Engineer: The target is a PDZ domain-containing protein from Pteriomorphia, possibly just one domain of it. Its sequence is: MDGCLSITPLKIPRPSYLSFVDLAIIEEKEKEEAILADAKIKYGDIALEFVIIYKTKPTLGVAIEGGINTRQPEPTVISIQRGGSAFESGRLKCGHTILEVNGQSLRGMEHRDAVKTIAEAFRDPSTNRLYLLVTVNQQEYP

The starting design, a 68-residue minibinder, is: EEEVYRELRDELLNSGPPDEEFELDGFRVKVEVEYEDGIRFVFVYMRRADDPDSPRTRYAFSLIGEDQ

Where is the site?

Analyst: It lies between the target strand at Gly61 to Glu65 and the target helix bearing His111, Arg112 and Val115. The binder's fourth strand pairs with that strand, while its first helix reaches target Glu65 and Arg71. Every structure here, and every verdict on whether binding rises, falls or holds, is computed rather than measured.

Engineer: In the first round, which direction does predicted binding move with p.Glu2Asp + p.Asp37Asn + p.Phe41Leu in the binder?

Analyst: Upward, making this the running best. On the third strand, Leu41 keeps phenylalanine's contacts with target Arg112 and Val115 but trades Lys116 for His111. Loop residue Asn37 gains a backbone hydrogen bond to target Arg123, and Asp2 retains the salt bridge to target Arg71. No single change can take the credit, and all three carry forward.

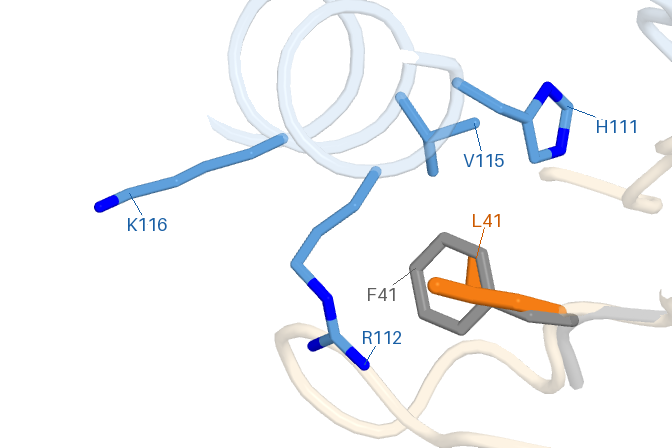
The change p.Phe41Leu, with the old side chain gray, the new one orange, and target His111, Arg112, Val115 and Lys116 blue. These views use one predicted model apiece and draw its polar contacts as dashes; the text counts only contacts that most of the models share.

Engineer: Is p.Tyr35Asp + p.Ile39Thr + p.Glu66Ile expected to bind worse than that running best?

Analyst: No, about equally, so it is not kept. Asp35 loses a backbone hydrogen bond to target Arg112, and Thr39 only grazes target Val115, where isoleucine sits snugly. Ile66 gains contact with target Gly61 and Gln81, perhaps offsetting those losses.

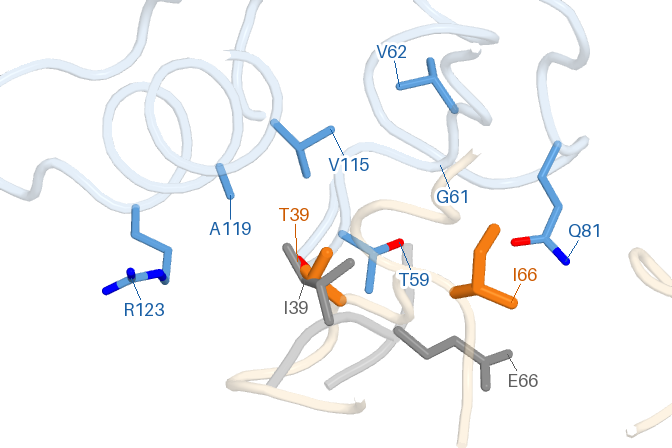
The changes p.Glu66Ile + p.Ile39Thr, with target Gly61, Gln81, Val115 and Ala119.

Engineer: Is p.Tyr59Glu predicted to bind more strongly?

Analyst: No, it appears to bind more weakly. This fourth-strand tyrosine lies against target Arg71. Glutamate adds a salt bridge there but also brings negative charge near target Glu65, and that repulsion may outweigh the attraction.

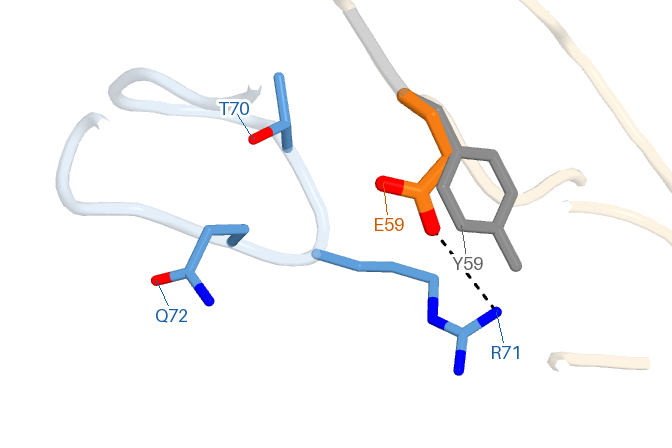
The change p.Tyr59Glu, with target Thr70, Arg71 and Gln72.

Engineer: Does p.Glu36Tyr weaken or strengthen the modelled association?

Analyst: It does neither. On the second strand, tyrosine gives up glutamate's salt bridge to target Arg112, stays against Lys116 and hydrogen-bonds to Glu120, apparently an even trade.

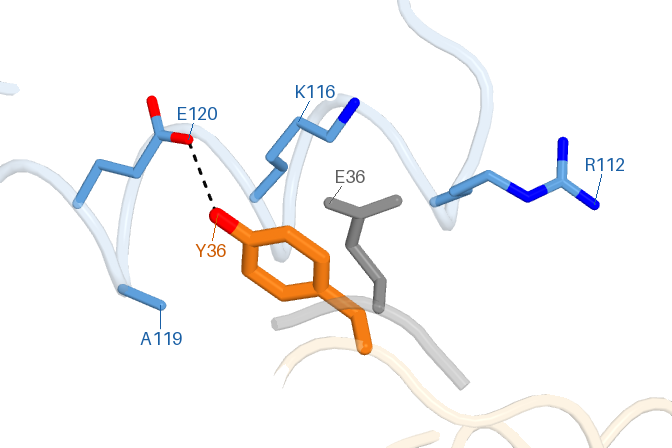
The change p.Glu36Tyr, with target Arg112, Lys116 and Glu120.

Engineer: Does p.Ala60Tyr make this a weaker binder in the predictions?

Analyst: Yes, far weaker. Binder Ala60 touches target His111 and forms a backbone hydrogen bond with target Gly66. Tyrosine contacts target Thr70 and His111, but that bond disappears, as does the salt bridge from binder Glu36 to target Arg112. The ring probably needs more room than the paired strands allow.

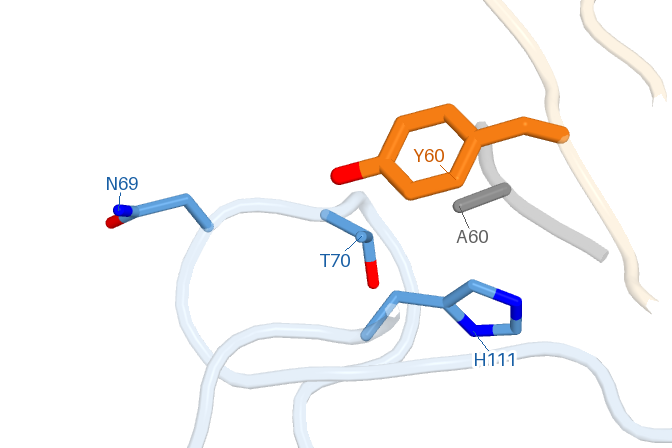
The change p.Ala60Tyr, with target Asn69, Thr70 and His111.

Engineer: Which way does computed binding move with p.Arg56Glu?

Analyst: Nowhere; it stays flat. Neither side chain makes lasting contact with the target from this binder loop, which may be why reversing the charge is tolerated.

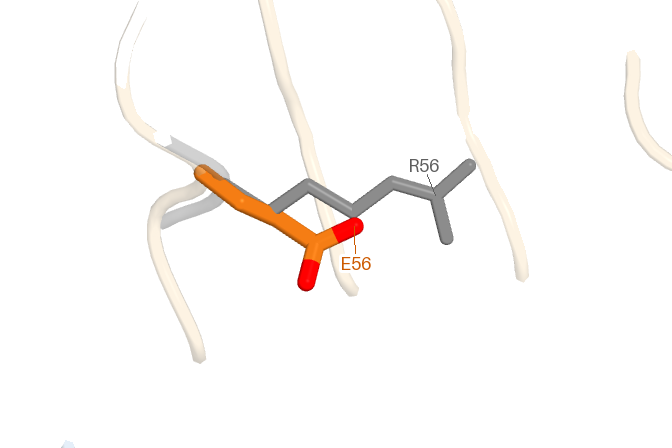
The change p.Arg56Glu, with no target residue near enough to draw.

Engineer: Is p.Phe61Trp expected to bind worse?

Analyst: Yes, worse. Phenylalanine on the fourth strand rests against target Glu65, and tryptophan keeps that contact while also reaching target Ile78. The contacts don't explain the decline, but they show that touching more of the target need not help.

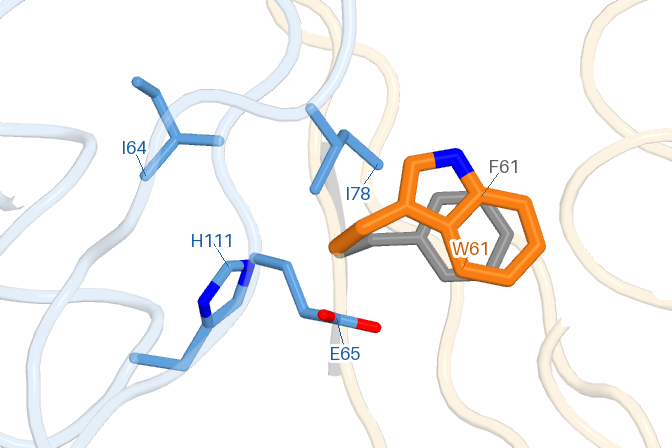
The change p.Phe61Trp, with target Ile64, Glu65, Ile78 and His111.

Engineer: Is p.Glu34Asp predicted to bind more strongly?

Analyst: No, it appears comparable. The shorter acid still forms the salt bridge from the second strand to target Arg112, suggesting that either length serves.

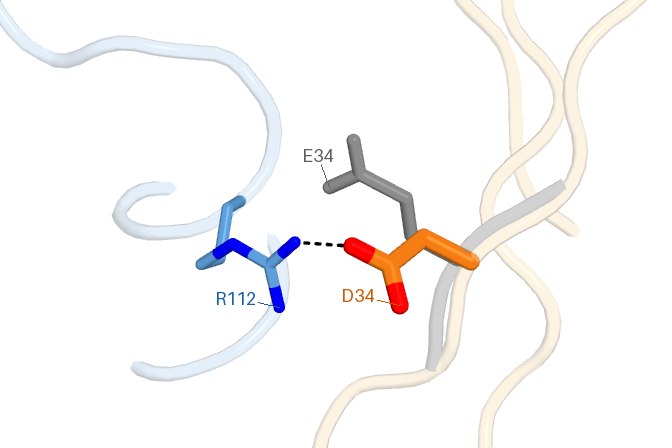
The change p.Glu34Asp, with target Arg112.

Engineer: Does p.Glu36Trp weaken or strengthen the predicted association?

Analyst: Neither. The salt bridge to target Arg112 goes, and the broad ring lies along Lys116, Ala119 and Glu120 on the same helix. As with tyrosine, new contacts may make up for the lost charge pair.

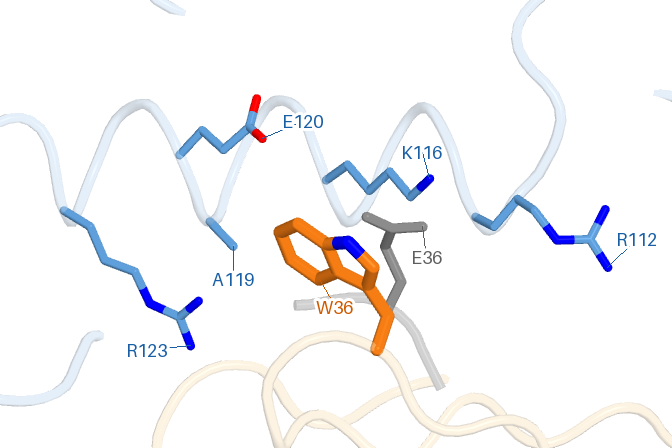
The change p.Glu36Trp, with target Arg112, Lys116, Ala119 and Glu120.

Engineer: Does p.Tyr35Val + p.Glu36Ile + p.Phe61Trp make a weaker binder?

Analyst: Yes, it is predicted to be weaker. Val35 loses the backbone hydrogen bond to target Arg112, and Ile36 touches that arginine without a salt bridge. Trp61 again reaches target Glu65 and Ile78. Since it is unfavorable alone, it is a likely contributor, though the other changes may matter too.

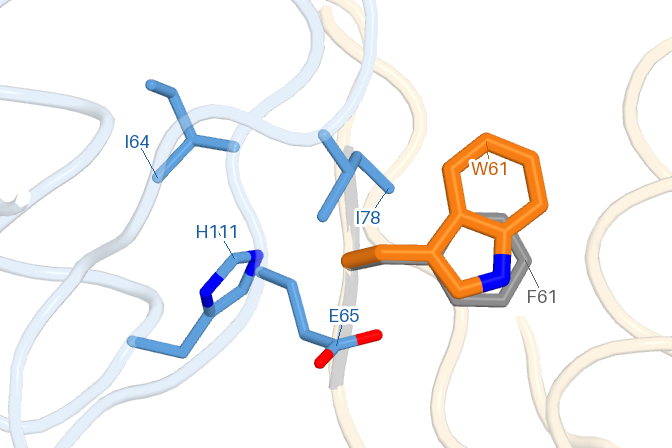
The change p.Phe61Trp, with target Glu65 and Ile78 among the residues drawn.

Engineer: Which direction does predicted binding take with p.Glu36Lys + p.Ala60Lys + p.Leu63Ile?

Analyst: Downward. Lys36 loses contact with target Arg112 and Lys116, plausibly through charge repulsion, and Ile63 only brushes leucine's partners, target Ala63 and Gln81. Lys60 still touches target His111 but, like tyrosine, loses the backbone bond to target Gly66. That again suggests crowding, although this round cannot separate the effects.

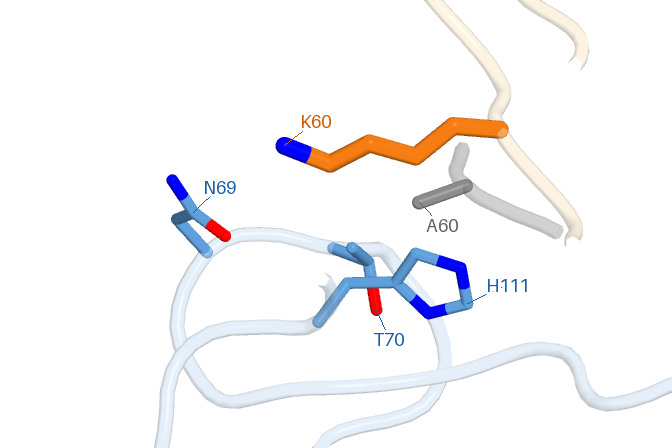
The change p.Ala60Lys, with target Asn69, Thr70 and His111.

Engineer: Is p.Ser62Gln + p.Leu63Ser + p.Gly65Glu expected to bind worse?

Analyst: Yes, far worse. In the running best, Ser62 pairs its backbone with target Ile64 and hydrogen-bonds to target His111, Leu63 meets target Ala63 and Gln81, and Gly65 skims target Thr59 to Gly61. The variant cannot be placed reliably on the target, so its contacts are unknown. Together the changes may disrupt the strand's fit.

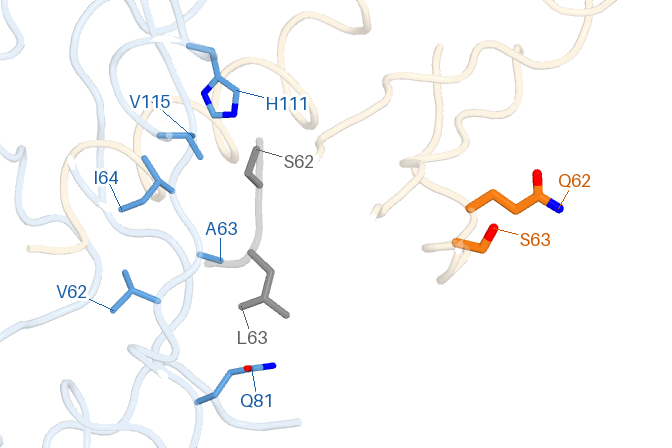
The changes p.Ser62Gln + p.Leu63Ser, overlaid on the earlier design's pose, with target Ala63, Ile64, Gln81 and His111.

Engineer: Is p.Phe43Met predicted to bind more strongly?

Analyst: No, it appears weaker. The third-strand phenylalanine sits against target His111, whereas methionine leaves it and merely grazes target Asn69. Binder Tyr35 and Glu36 also lose contacts with the target helix. A flat, rigid ring may support the histidine better than a flexible chain does.

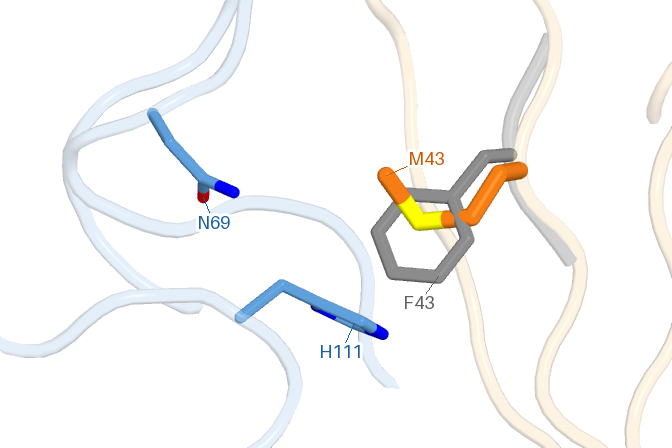
The change p.Phe43Met, with target Asn69 and His111.

Engineer: Does p.Leu63Thr weaken or strengthen the computed association?

Analyst: It does neither. The smaller threonine makes only glancing contact with target Ala63 and Gln81, so leucine's closer fit there seems dispensable.

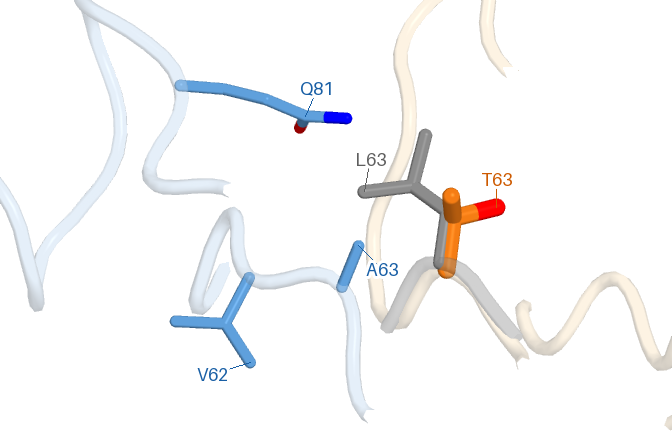
The change p.Leu63Thr, with target Val62, Ala63 and Gln81.

Engineer: Does p.Glu36Gln + p.Leu63Asn + p.Asp67Tyr make this a weaker binder?

Analyst: No, predicted binding is essentially unchanged. Gln36 replaces the salt bridge to target Arg112 with a hydrogen bond to its backbone. Asn63 stays against target Ala63 and hydrogen-bonds to target Gln81, while loop residue Tyr67 loses only a faint contact with target Thr59. The new polar contacts may stand in for the old ones.

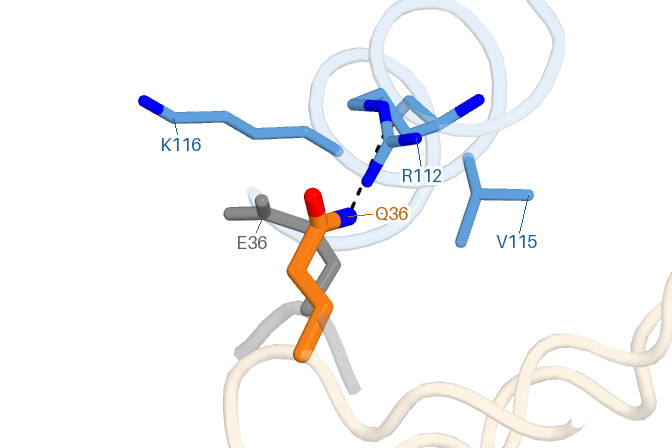
The change p.Glu36Gln, with target Arg112, Val115 and Lys116.

Engineer: Which direction does modelled binding move with p.Pro18Arg?

Analyst: Upward, and this becomes the running best. Neither residue has a stable target contact from this loop. Elsewhere, binder Leu13 gains contact with target Ala63, and binder Ser62 with target Val115. Removing proline's backbone constraint might let the binder settle differently, but no direct contact explains the gain.

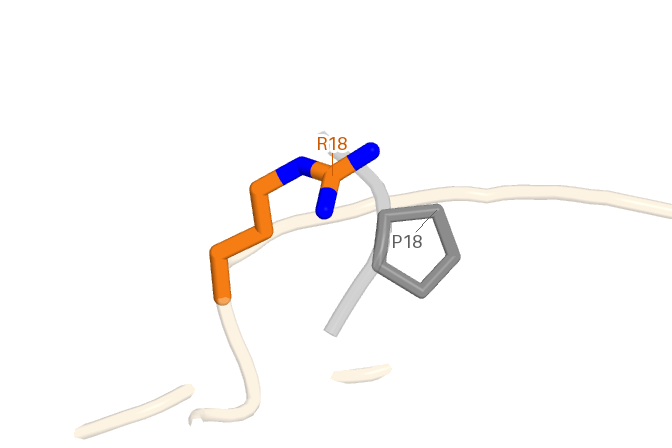
The change p.Pro18Arg, with the old binder overlaid on the new pose and no target residue near enough to draw.

Engineer: Is p.Asp2Met expected to bind worse than this new running best?

Analyst: No, about equally, so aspartate stays. In the first helix, Asp2 forms a salt bridge with target Arg71 and touches target Tyr141. Methionine lies against that arginine instead, suggesting the charge pair is replaceable.

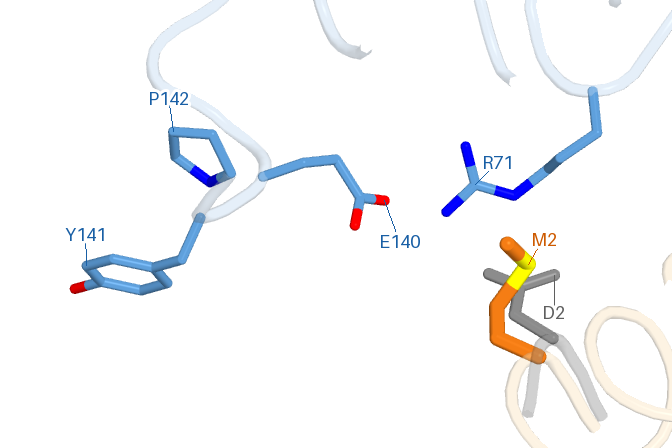
The change p.Asp2Met, with target Arg71 and Tyr141.

Engineer: Is p.Asp2Gln + p.Tyr5His + p.Arg9Leu predicted to bind more strongly?

Analyst: No, it appears to bind far more weakly. Gln2 and His5 make no lasting target contact, while Leu9 retains only the contact with target Ile78. The binder helix thus loses its salt bridge to target Arg71, along with the Tyr5 hydrogen bond and Arg9 salt bridge to target Glu65. Since methionine is tolerated at position 2, the losses at Glu65 are the likelier cause, but neither is isolated.

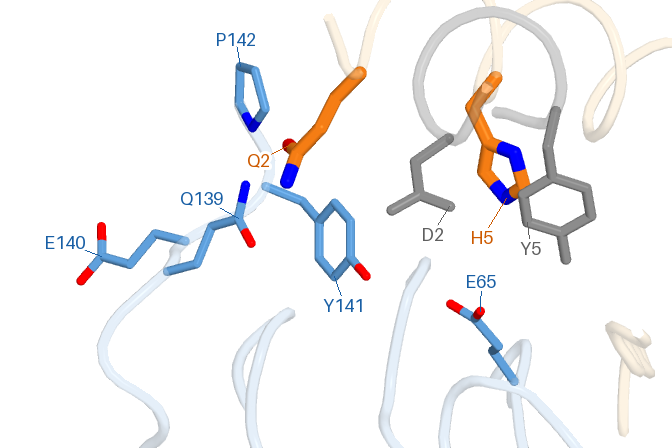
The changes p.Asp2Gln + p.Tyr5His, with the old binder overlaid on the new pose, beside target Glu65 and Tyr141.

Engineer: Does p.Arg58Tyr + p.Phe61Tyr + p.Gln68Tyr weaken or strengthen the predicted association?

Analyst: It weakens it greatly. Tyr58 preserves arginine's contact with target Thr70 and backbone bond with target Arg71. Tyr61 touches target Ile78 as well as Glu65, and terminal Tyr68 newly brushes target Gln81. Elsewhere, binder Leu13 leaves target Ala63, and binder Tyr35 and Glu36 lose contacts with target Arg112. The enlarged ring at 61 recalls tryptophan, but the contacts don't clearly explain so large a drop.

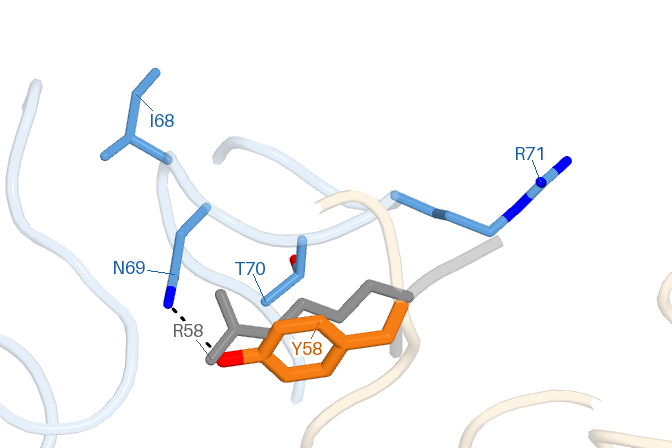
The change p.Arg58Tyr, with target Ile68, Asn69, Thr70 and Arg71.

Engineer: Which design is best overall?

Analyst: The one carrying p.Glu2Asp + p.Pro18Arg + p.Asp37Asn + p.Phe41Leu. It is predicted to bind better than the start, and its interface is modelled with confidence. Its sequence is: EDEVYRELRDELLNSGPRDEEFELDGFRVKVEVEYENGIRLVFVYMRRADDPDSPRTRYAFSLIGEDQ

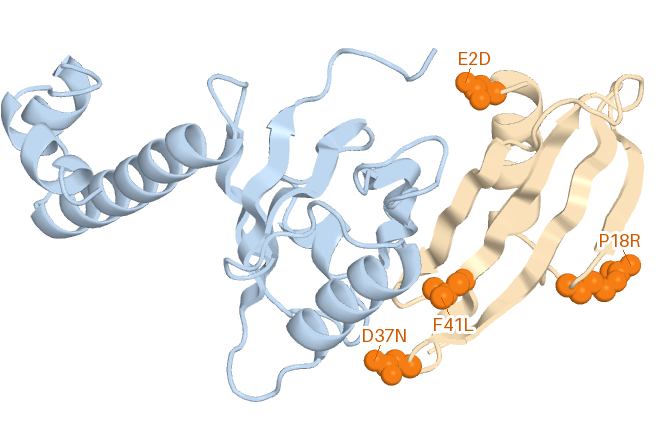
The whole final complex, with the target pale blue, the binder pale orange and side chains that differ from the start as orange spheres.

Engineer: What does this target want from a binder?

Analyst: The predictions favor a strand that pairs with the target backbone through binder positions 58, 60, 62 and 64. They favor small alanine at 60, tyrosine at 59 and phenylalanine at both 43 and 61. Binder Ser62 offers a hydrogen bond to target His111, and binder Ile64 a hydrophobic side chain for target Leu60, Val115, Ile118 and Ala119, though the former is changed only in combination and the latter never.

Around that strand, they favor keeping binder Tyr5 and Arg9 as polar partners for target Glu65, Leu41 together with Asp2 and Asn37, and arginine over proline at 18. Either acid serves at binder position 34, and positions 36 and 63 accept varied side chains. The predictions argue against bulk at 60, a larger ring at 61, glutamate at 59, methionine at 43, and stripping the first helix of its polar contacts.